Client: The target is a GrpB family protein from Halobacteria, possibly one domain of it. The binder is a 63-residue minibinder.
Target sequence: MVDANDDPIELVPARYDAWRECFVAERDRVSDVLTGASLETTVARIEHVGSTAVPNLAAKDIVDLDIVVADGAVSDVSRAVEFELGGDRIENGDHWQPVFRRETGQRFNDHVFATSSDGWKISVVTRDLLRASPALRTEYETLKRDLTDDHDDLVAYSEGKTVFIERLLEVARTDDDLTFGFPVPTIES
Starting binder sequence: MEEEERFEEIKREVEENDLSFREILRLFLEFNREFGLSDSEFIQKVSEVAPEYAGTFYKLNFR
Where does the binder sit, and how firm is the evidence?

Consultant: Nothing here has been tested at the bench: the structures and the binding outcomes all come from computation. In the starting model, binder helices 2, 3 and 4 line the interface. Ile43, Ala54 and Tyr58 of the binder lie against the target's Trp96, and Tyr58 also reaches target Phe100 and His111. Around that greasy centre are charges: binder Arg26 pairs with target Glu159, Arg22 with Glu166 and Glu188, and Lys59 with Asp66. A mutant replaces the working design only if it is predicted to bind better.

Client: Take R26M with L60F, on helices 2 and 4. Is this mutant worth pursuing for binding?

Consultant: Not for binding; the prediction is about unchanged. Arg26 packs on target Val155 and pairs with Glu159; Met26 keeps the packing but loses the charge. Leu60 packs on target Ile165, while Phe60 also reaches Ile122 and Ile187. The added nonpolar contact may offset the lost charge pairing, but the two edits can't be separated. The working design stays as it is.

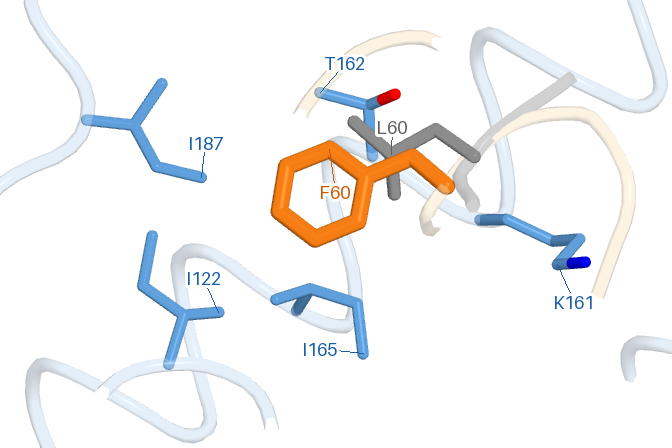
L60F, with the old side chain in gray, the new one in orange and target residues, including Ile122, Ile165 and Ile187, in blue. Dashes in these pictures mark polar contacts in a single prediction; the text goes by what most predictions agree on, which may be fewer bonds.

Client: Would F21L plus R33Y, both on helix 2, help or hurt the interaction with the target?

Consultant: Neither, really, by the model's estimate. Phe21 packs on target Ile187 and Glu188, and the smaller Leu21 keeps only a faint touch on Ile187. Arg33 makes little contact with target Asp152, whereas Tyr33 packs on Asp152 and Leu154 and hydrogen-bonds to the backbone of Asp152. A gain at one position may be cancelling a loss at the other. Neither edit is kept.

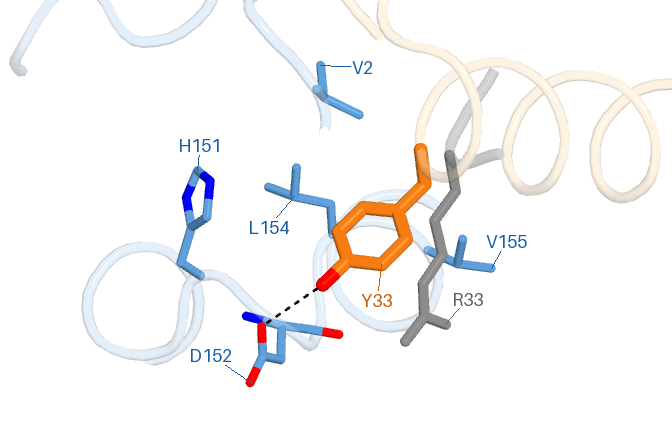
R33Y beside target residues Asp152, Leu154 and Val155.

Client: Characterise the binding outcome of R22Y with K59D, on helices 2 and 4.

Consultant: Unchanged binding, as predicted, so the working design stands. Tyr22 gives up Arg22's salt bridges but packs on target Glu166 and Glu188 and hydrogen-bonds to Glu166. Asp59 loses more: Lys59's salt bridge with target Asp66, its hydrogen bond to Ser123 and its packing on His111 and Phe113. An acid is a poor match for Asp66, yet the prediction doesn't fall, and the contacts don't say why.

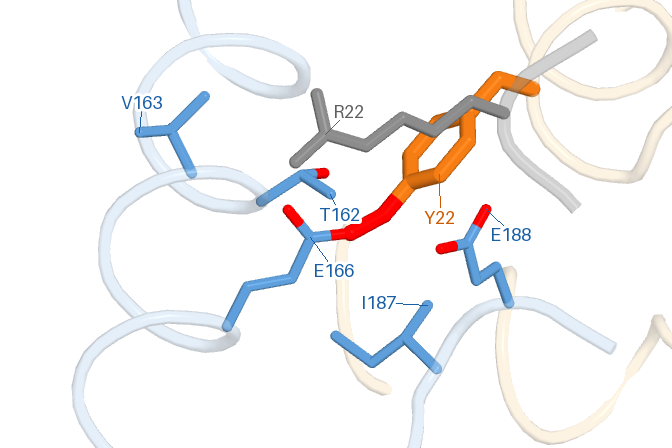
R22Y beside target residues Glu166, Ile187 and Glu188.

Client: What about R22K with A54Y, again on helices 2 and 4? Worth pursuing for binding?

Consultant: No, it is predicted to bind worse. Arg22 pairs with target Glu166 and Glu188, and Ala54 rests on Trp96. The model can't settle on a reliable placement for this mutant, so there are no new contacts to compare. Lys22 keeps the positive charge, so the bulk of Tyr54 may be the problem, but that is only an inference. Both edits are dropped.

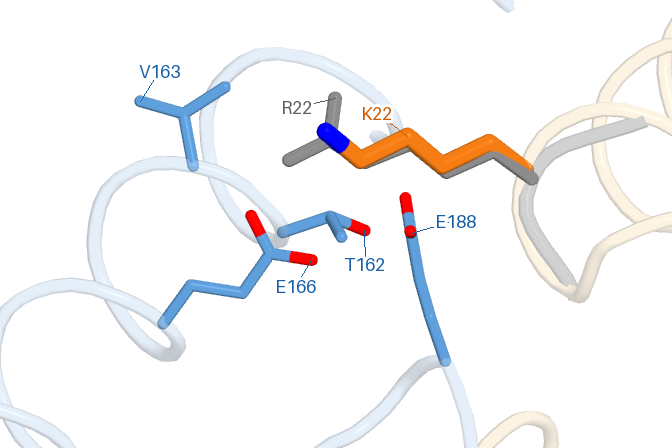
R22K, laid onto the earlier design's pose, near target residues Glu166 and Glu188.

Client: Would Q44N on helix 3 with Y58W on helix 4 help or hurt?

Consultant: Neither; predicted binding holds level. Residue 44 has only a light touch on target Ile90 before and after. Trp58 keeps Tyr58's packing on target Trp96, Phe100 and His111 and adds Ala4. Both are large aromatics, which may be why the exchange is tolerated. Elsewhere, Arg22 loses its salt bridge with target Glu188. The working design doesn't change.

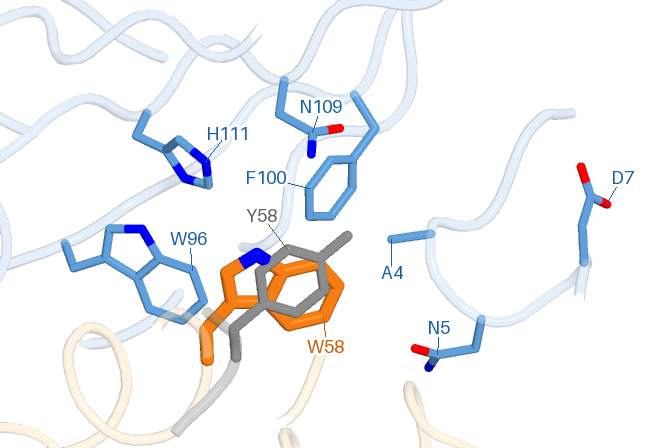
Y58W among target residues Ala4, Trp96, Phe100 and His111.

Client: Characterise the binding outcome of R33H, a single edit on helix 2.

Consultant: Unchanged binding, according to the prediction. Arg33 makes slight contact with target Asp152; His33 packs on Leu154 instead. This position seems to sit at the edge of the interface, where one modest contact can replace another. Arg33 stays.

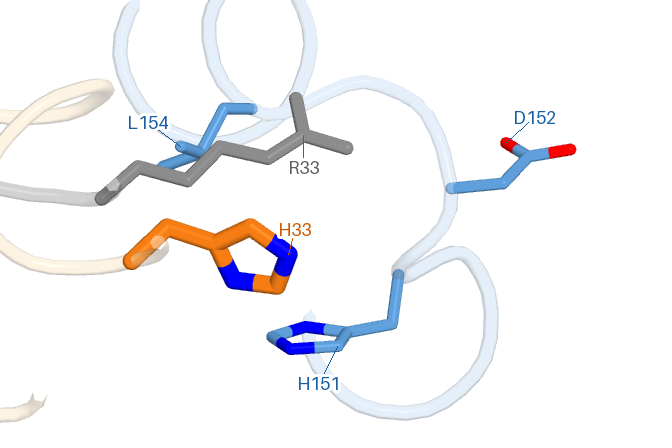
R33H beside target residues His151, Asp152 and Leu154.

Client: Next, N32Y on helix 2 with G55L on helix 4. Does this mutant merit pursuit for binding?

Consultant: Yes, it is predicted to bind far better, and both edits enter the working design. Asn32 has no steady target contact, but Tyr32 packs on Pro8. Gly55 grazes target Trp96 and Phe113, while Leu55 packs on both. The whole pose shifts too: Arg22 now pairs with target Glu159 rather than Glu166 and Glu188, and Asp39 pairs with Arg107. New nonpolar surface at both positions probably contributes, but the shares can't be divided.

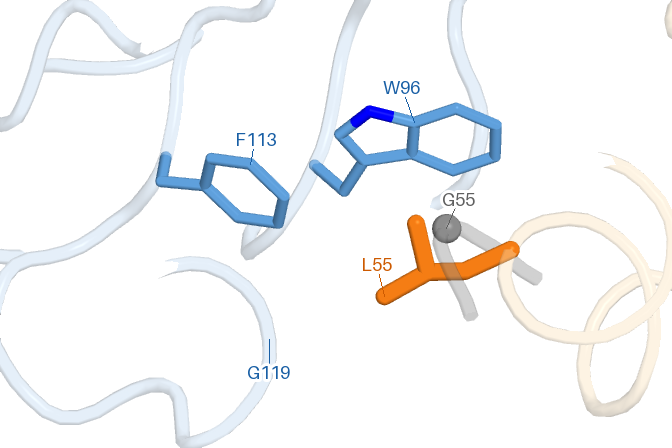
G55L beside target residues Trp96, Phe113 and Gly119.

Client: Would Q44I, on helix 3 of the new working design, help or hurt?

Consultant: Hurt, and by a large margin in the prediction. Gln44 packs on target Ile90, and so does Ile44, so the listed contacts don't explain the drop. Losing a polar side chain may matter here, but nothing in the model shows how. Gln44 stays.

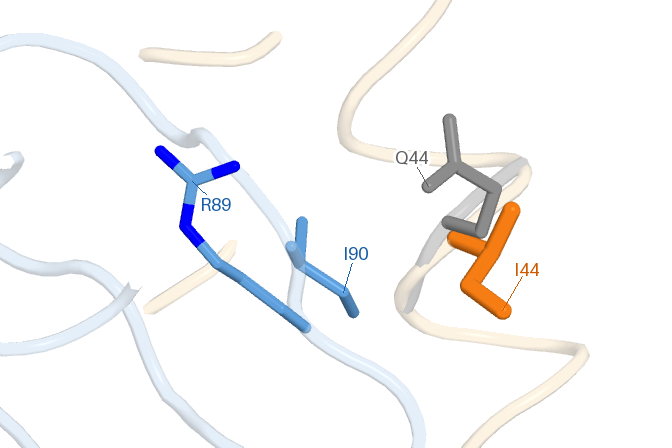
Q44I beside target residues Arg89 and Ile90.

Client: Characterise the binding outcome of L37Q, in a loop, with L60V, on helix 4.

Consultant: Impaired binding, the model predicts. Leu37 lightly touches target Val2, and Gln37 lightly touches Asp6. Val60 keeps Leu60's packing on target Ser158 and Thr162 and its backbone hydrogen bond to Lys161. Away from the edits, Arg33 loses its packing on target Leu154. Those small changes don't clearly account for the result, and neither edit can be blamed alone. Both are set aside.

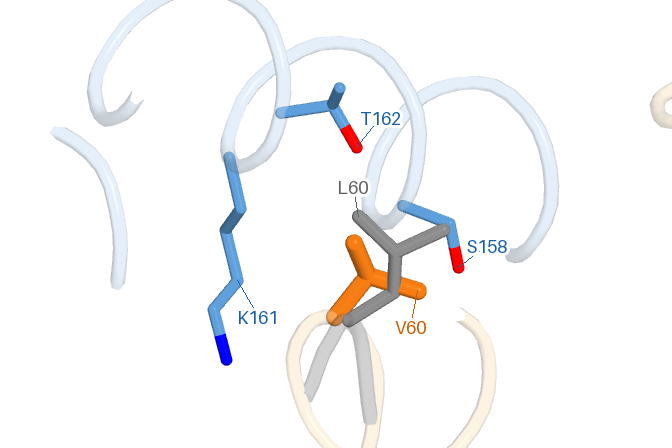
L60V beside target residues Ser158, Lys161 and Thr162.

Client: N61S changes one residue on helix 4. Is it worth pursuing for binding?

Consultant: No, the prediction is for worse binding. In the working design, the backbone of Asn61 hydrogen-bonds to target Lys60. With Ser61 that bond is gone, leaving slight contact with Ile9 and Lys60. The lost bond is a plausible reason for the decline. Asn61 remains.

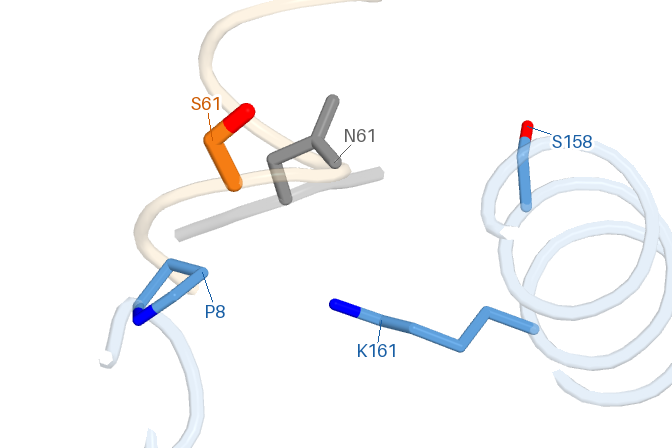
N61S near target residues Pro8, Ser158 and Lys161.

Client: Would R22M on helix 2, together with L37S in the loop, help or hurt?

Consultant: Hurt, on the model's reckoning. Met22 still packs on target Val155 and Glu159, but an uncharged side chain can't keep Arg22's salt bridge with Glu159. Ser37 swaps a light touch on target Val2 for one on Asp7, and Gln44 loses its packing on Ile90. The missing charge pair is a likely factor, though L37S may share the blame. The working design carries on unaltered.

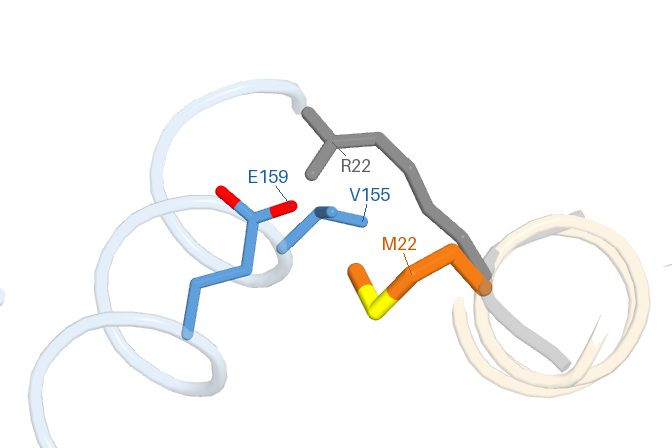
R22M beside target residues Val155 and Glu159.

Client: I43L on helix 3 looks conservative. Characterise its binding outcome.

Consultant: Strongly impaired binding, in the prediction. Ile43 and Leu43 pack on the same target residues: Ile90, Trp96 and Phe100. The differences lie around them: Gln44 loses Ile90, Tyr58 loses Asn109, and the backbone of Leu60 loses its hydrogen bond to Lys161. Leucine is the same size but differently branched, so its shape may disturb the neighbours. Ile43 stays.

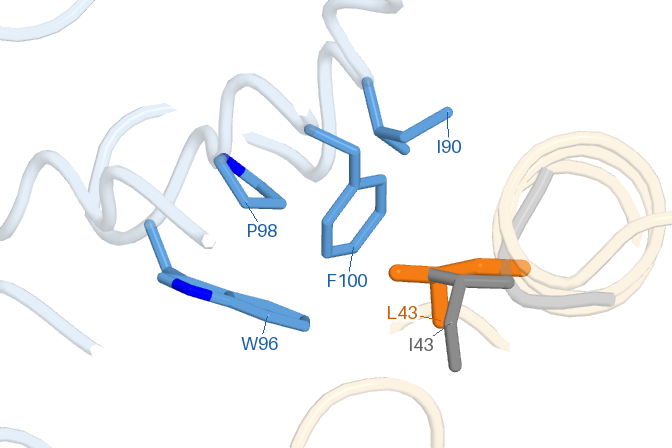
I43L among target residues Ile90, Trp96 and Phe100.

Client: Now A54P with K59Y, both on helix 4. Should this mutant be pursued for binding?

Consultant: No, it is predicted to bind far worse. Ala54 lightly touches target Asn92 and Trp96; Pro54 packs on Asn92. Tyr59 keeps Lys59's hydrogen bonds to Ser123 and to the backbone of Gly119. Elsewhere, Tyr58 loses Phe100 and Asn109, and Arg63 loses its salt bridge with target Asp64. Proline fits poorly within a helix, which could explain the wider losses, but the edits came as a pair. Neither is adopted.

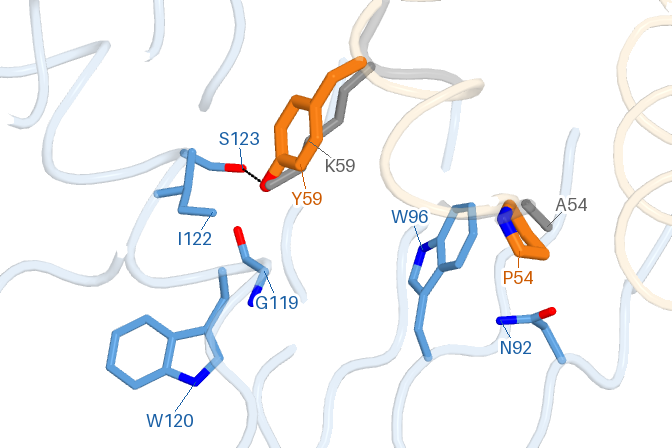
K59Y and A54P, with target residues Asn92, Trp96, Gly119 and Ser123.

Client: Would E30D on helix 2 and S38D in the loop help or hurt?

Consultant: Hurt, by prediction. Residue 30 has no steady target contact as either Glu or Asp. Ser38 brushes target Asp6, and Asp38 loses even that. Two acids would repel each other, so S38D is the likelier culprit, though the pair isn't separated. The working design keeps Glu30 and Ser38.

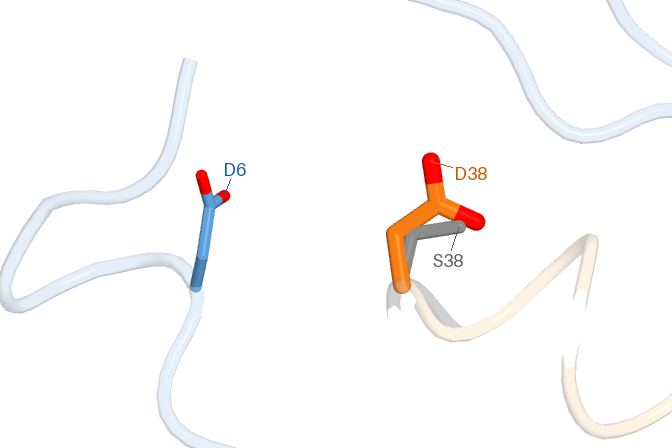
S38D near target residue Asp6.

Client: Characterise the binding outcome of L25F, on helix 2.

Consultant: Unchanged binding, as far as the model can tell. Leu25 only grazes target Ser158, while Phe25 packs on Val155 and Ser158. The larger ring finds more contact, yet the prediction doesn't reward it, and the contacts don't show why. Leu25 is retained.

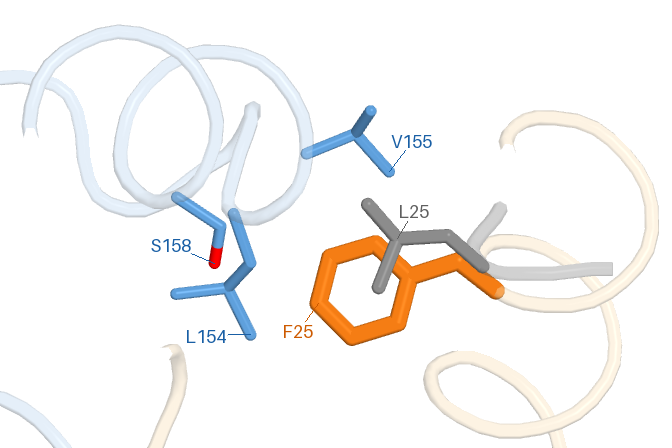
L25F beside target residues Leu154, Val155 and Ser158.

Client: Back to position 61 on helix 4, this time with N61V. Is it worth pursuing for binding?

Consultant: Yes, it is predicted to bind better, and Val61 joins the working design. The backbone hydrogen bond to target Lys60 survives, and the side chain now packs on Pro8. A nonpolar side chain suits a proline surface, which probably helps. N61S, by contrast, loses the backbone bond and gains no such packing.

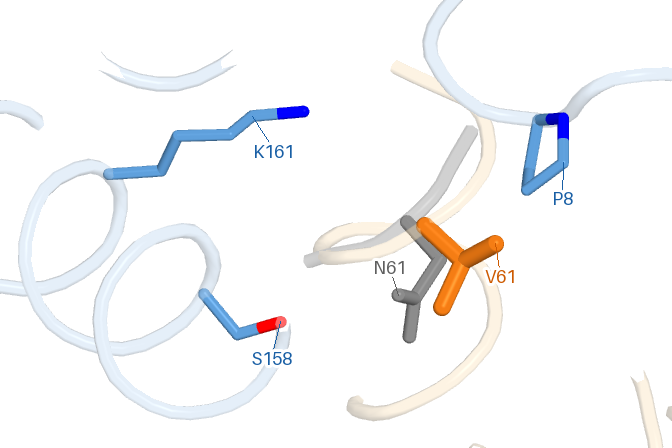
N61V beside target residues Pro8, Ser158 and Lys161.

Client: Would K59I with L60I, neighbours on helix 4, help or hurt?

Consultant: Neither, the model suggests. Ile59 trades Lys59's hydrogen bond to the backbone of target Gly119 for packing on Ile122. Ile60 keeps Leu60's contact with Ser158 and its backbone hydrogen bond to Lys161, and adds Thr162. Nonpolar contact may be standing in for the lost polar one. The working design keeps Lys59 and Leu60.

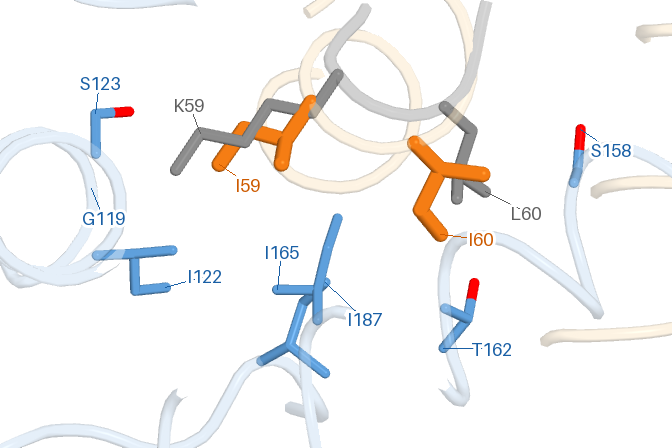
L60I and K59I, with target residues Gly119, Ile122, Ser158 and Thr162.

Client: Which design comes out on top?

Consultant: The one carrying N32Y, G55L and N61V, predicted to bind far better than the start.
Final binder sequence: MEEEERFEEIKREVEENDLSFREILRLFLEFYREFGLSDSEFIQKVSEVAPEYALTFYKLVFR

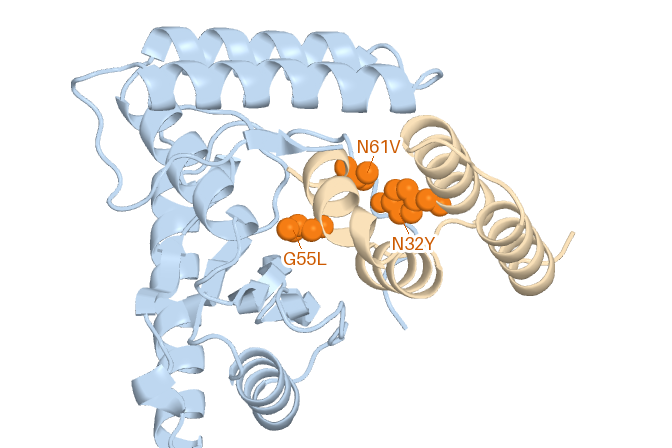
The whole final complex, with the target in pale blue, the binder in pale orange and the side chains that differ from the start as orange spheres.

Client: So what does this target want from a binder?

Consultant: The predictions favor a nonpolar centre against target Trp96, Phe100 and Phe113, filled by Ile43, Leu55 and an aromatic at 58. Position 43 calls for isoleucine, since even leucine is predicted to cost a lot. Near target Pro8, they favor Tyr32 and Val61, though Tyr32 is only ever judged together with Leu55.

Charge belongs around the rim. Arg22 faces target Glu159, Asp39 faces Arg107, and Arg63 faces Asp64 and Asp66. Replacing Arg22 with methionine accompanies a predicted loss, though L37S is present too.

Keep Gln44 rather than isoleucine, and avoid serine at 61. Be wary of tyrosine or proline at 54, polar residues at 37 and an added acid at 38; all appear in weaker mutants, but always beside another edit. Positions 25 and 33 look forgiving. Positions 59 and 60 give mixed results, always in combination, so their preferences remain open.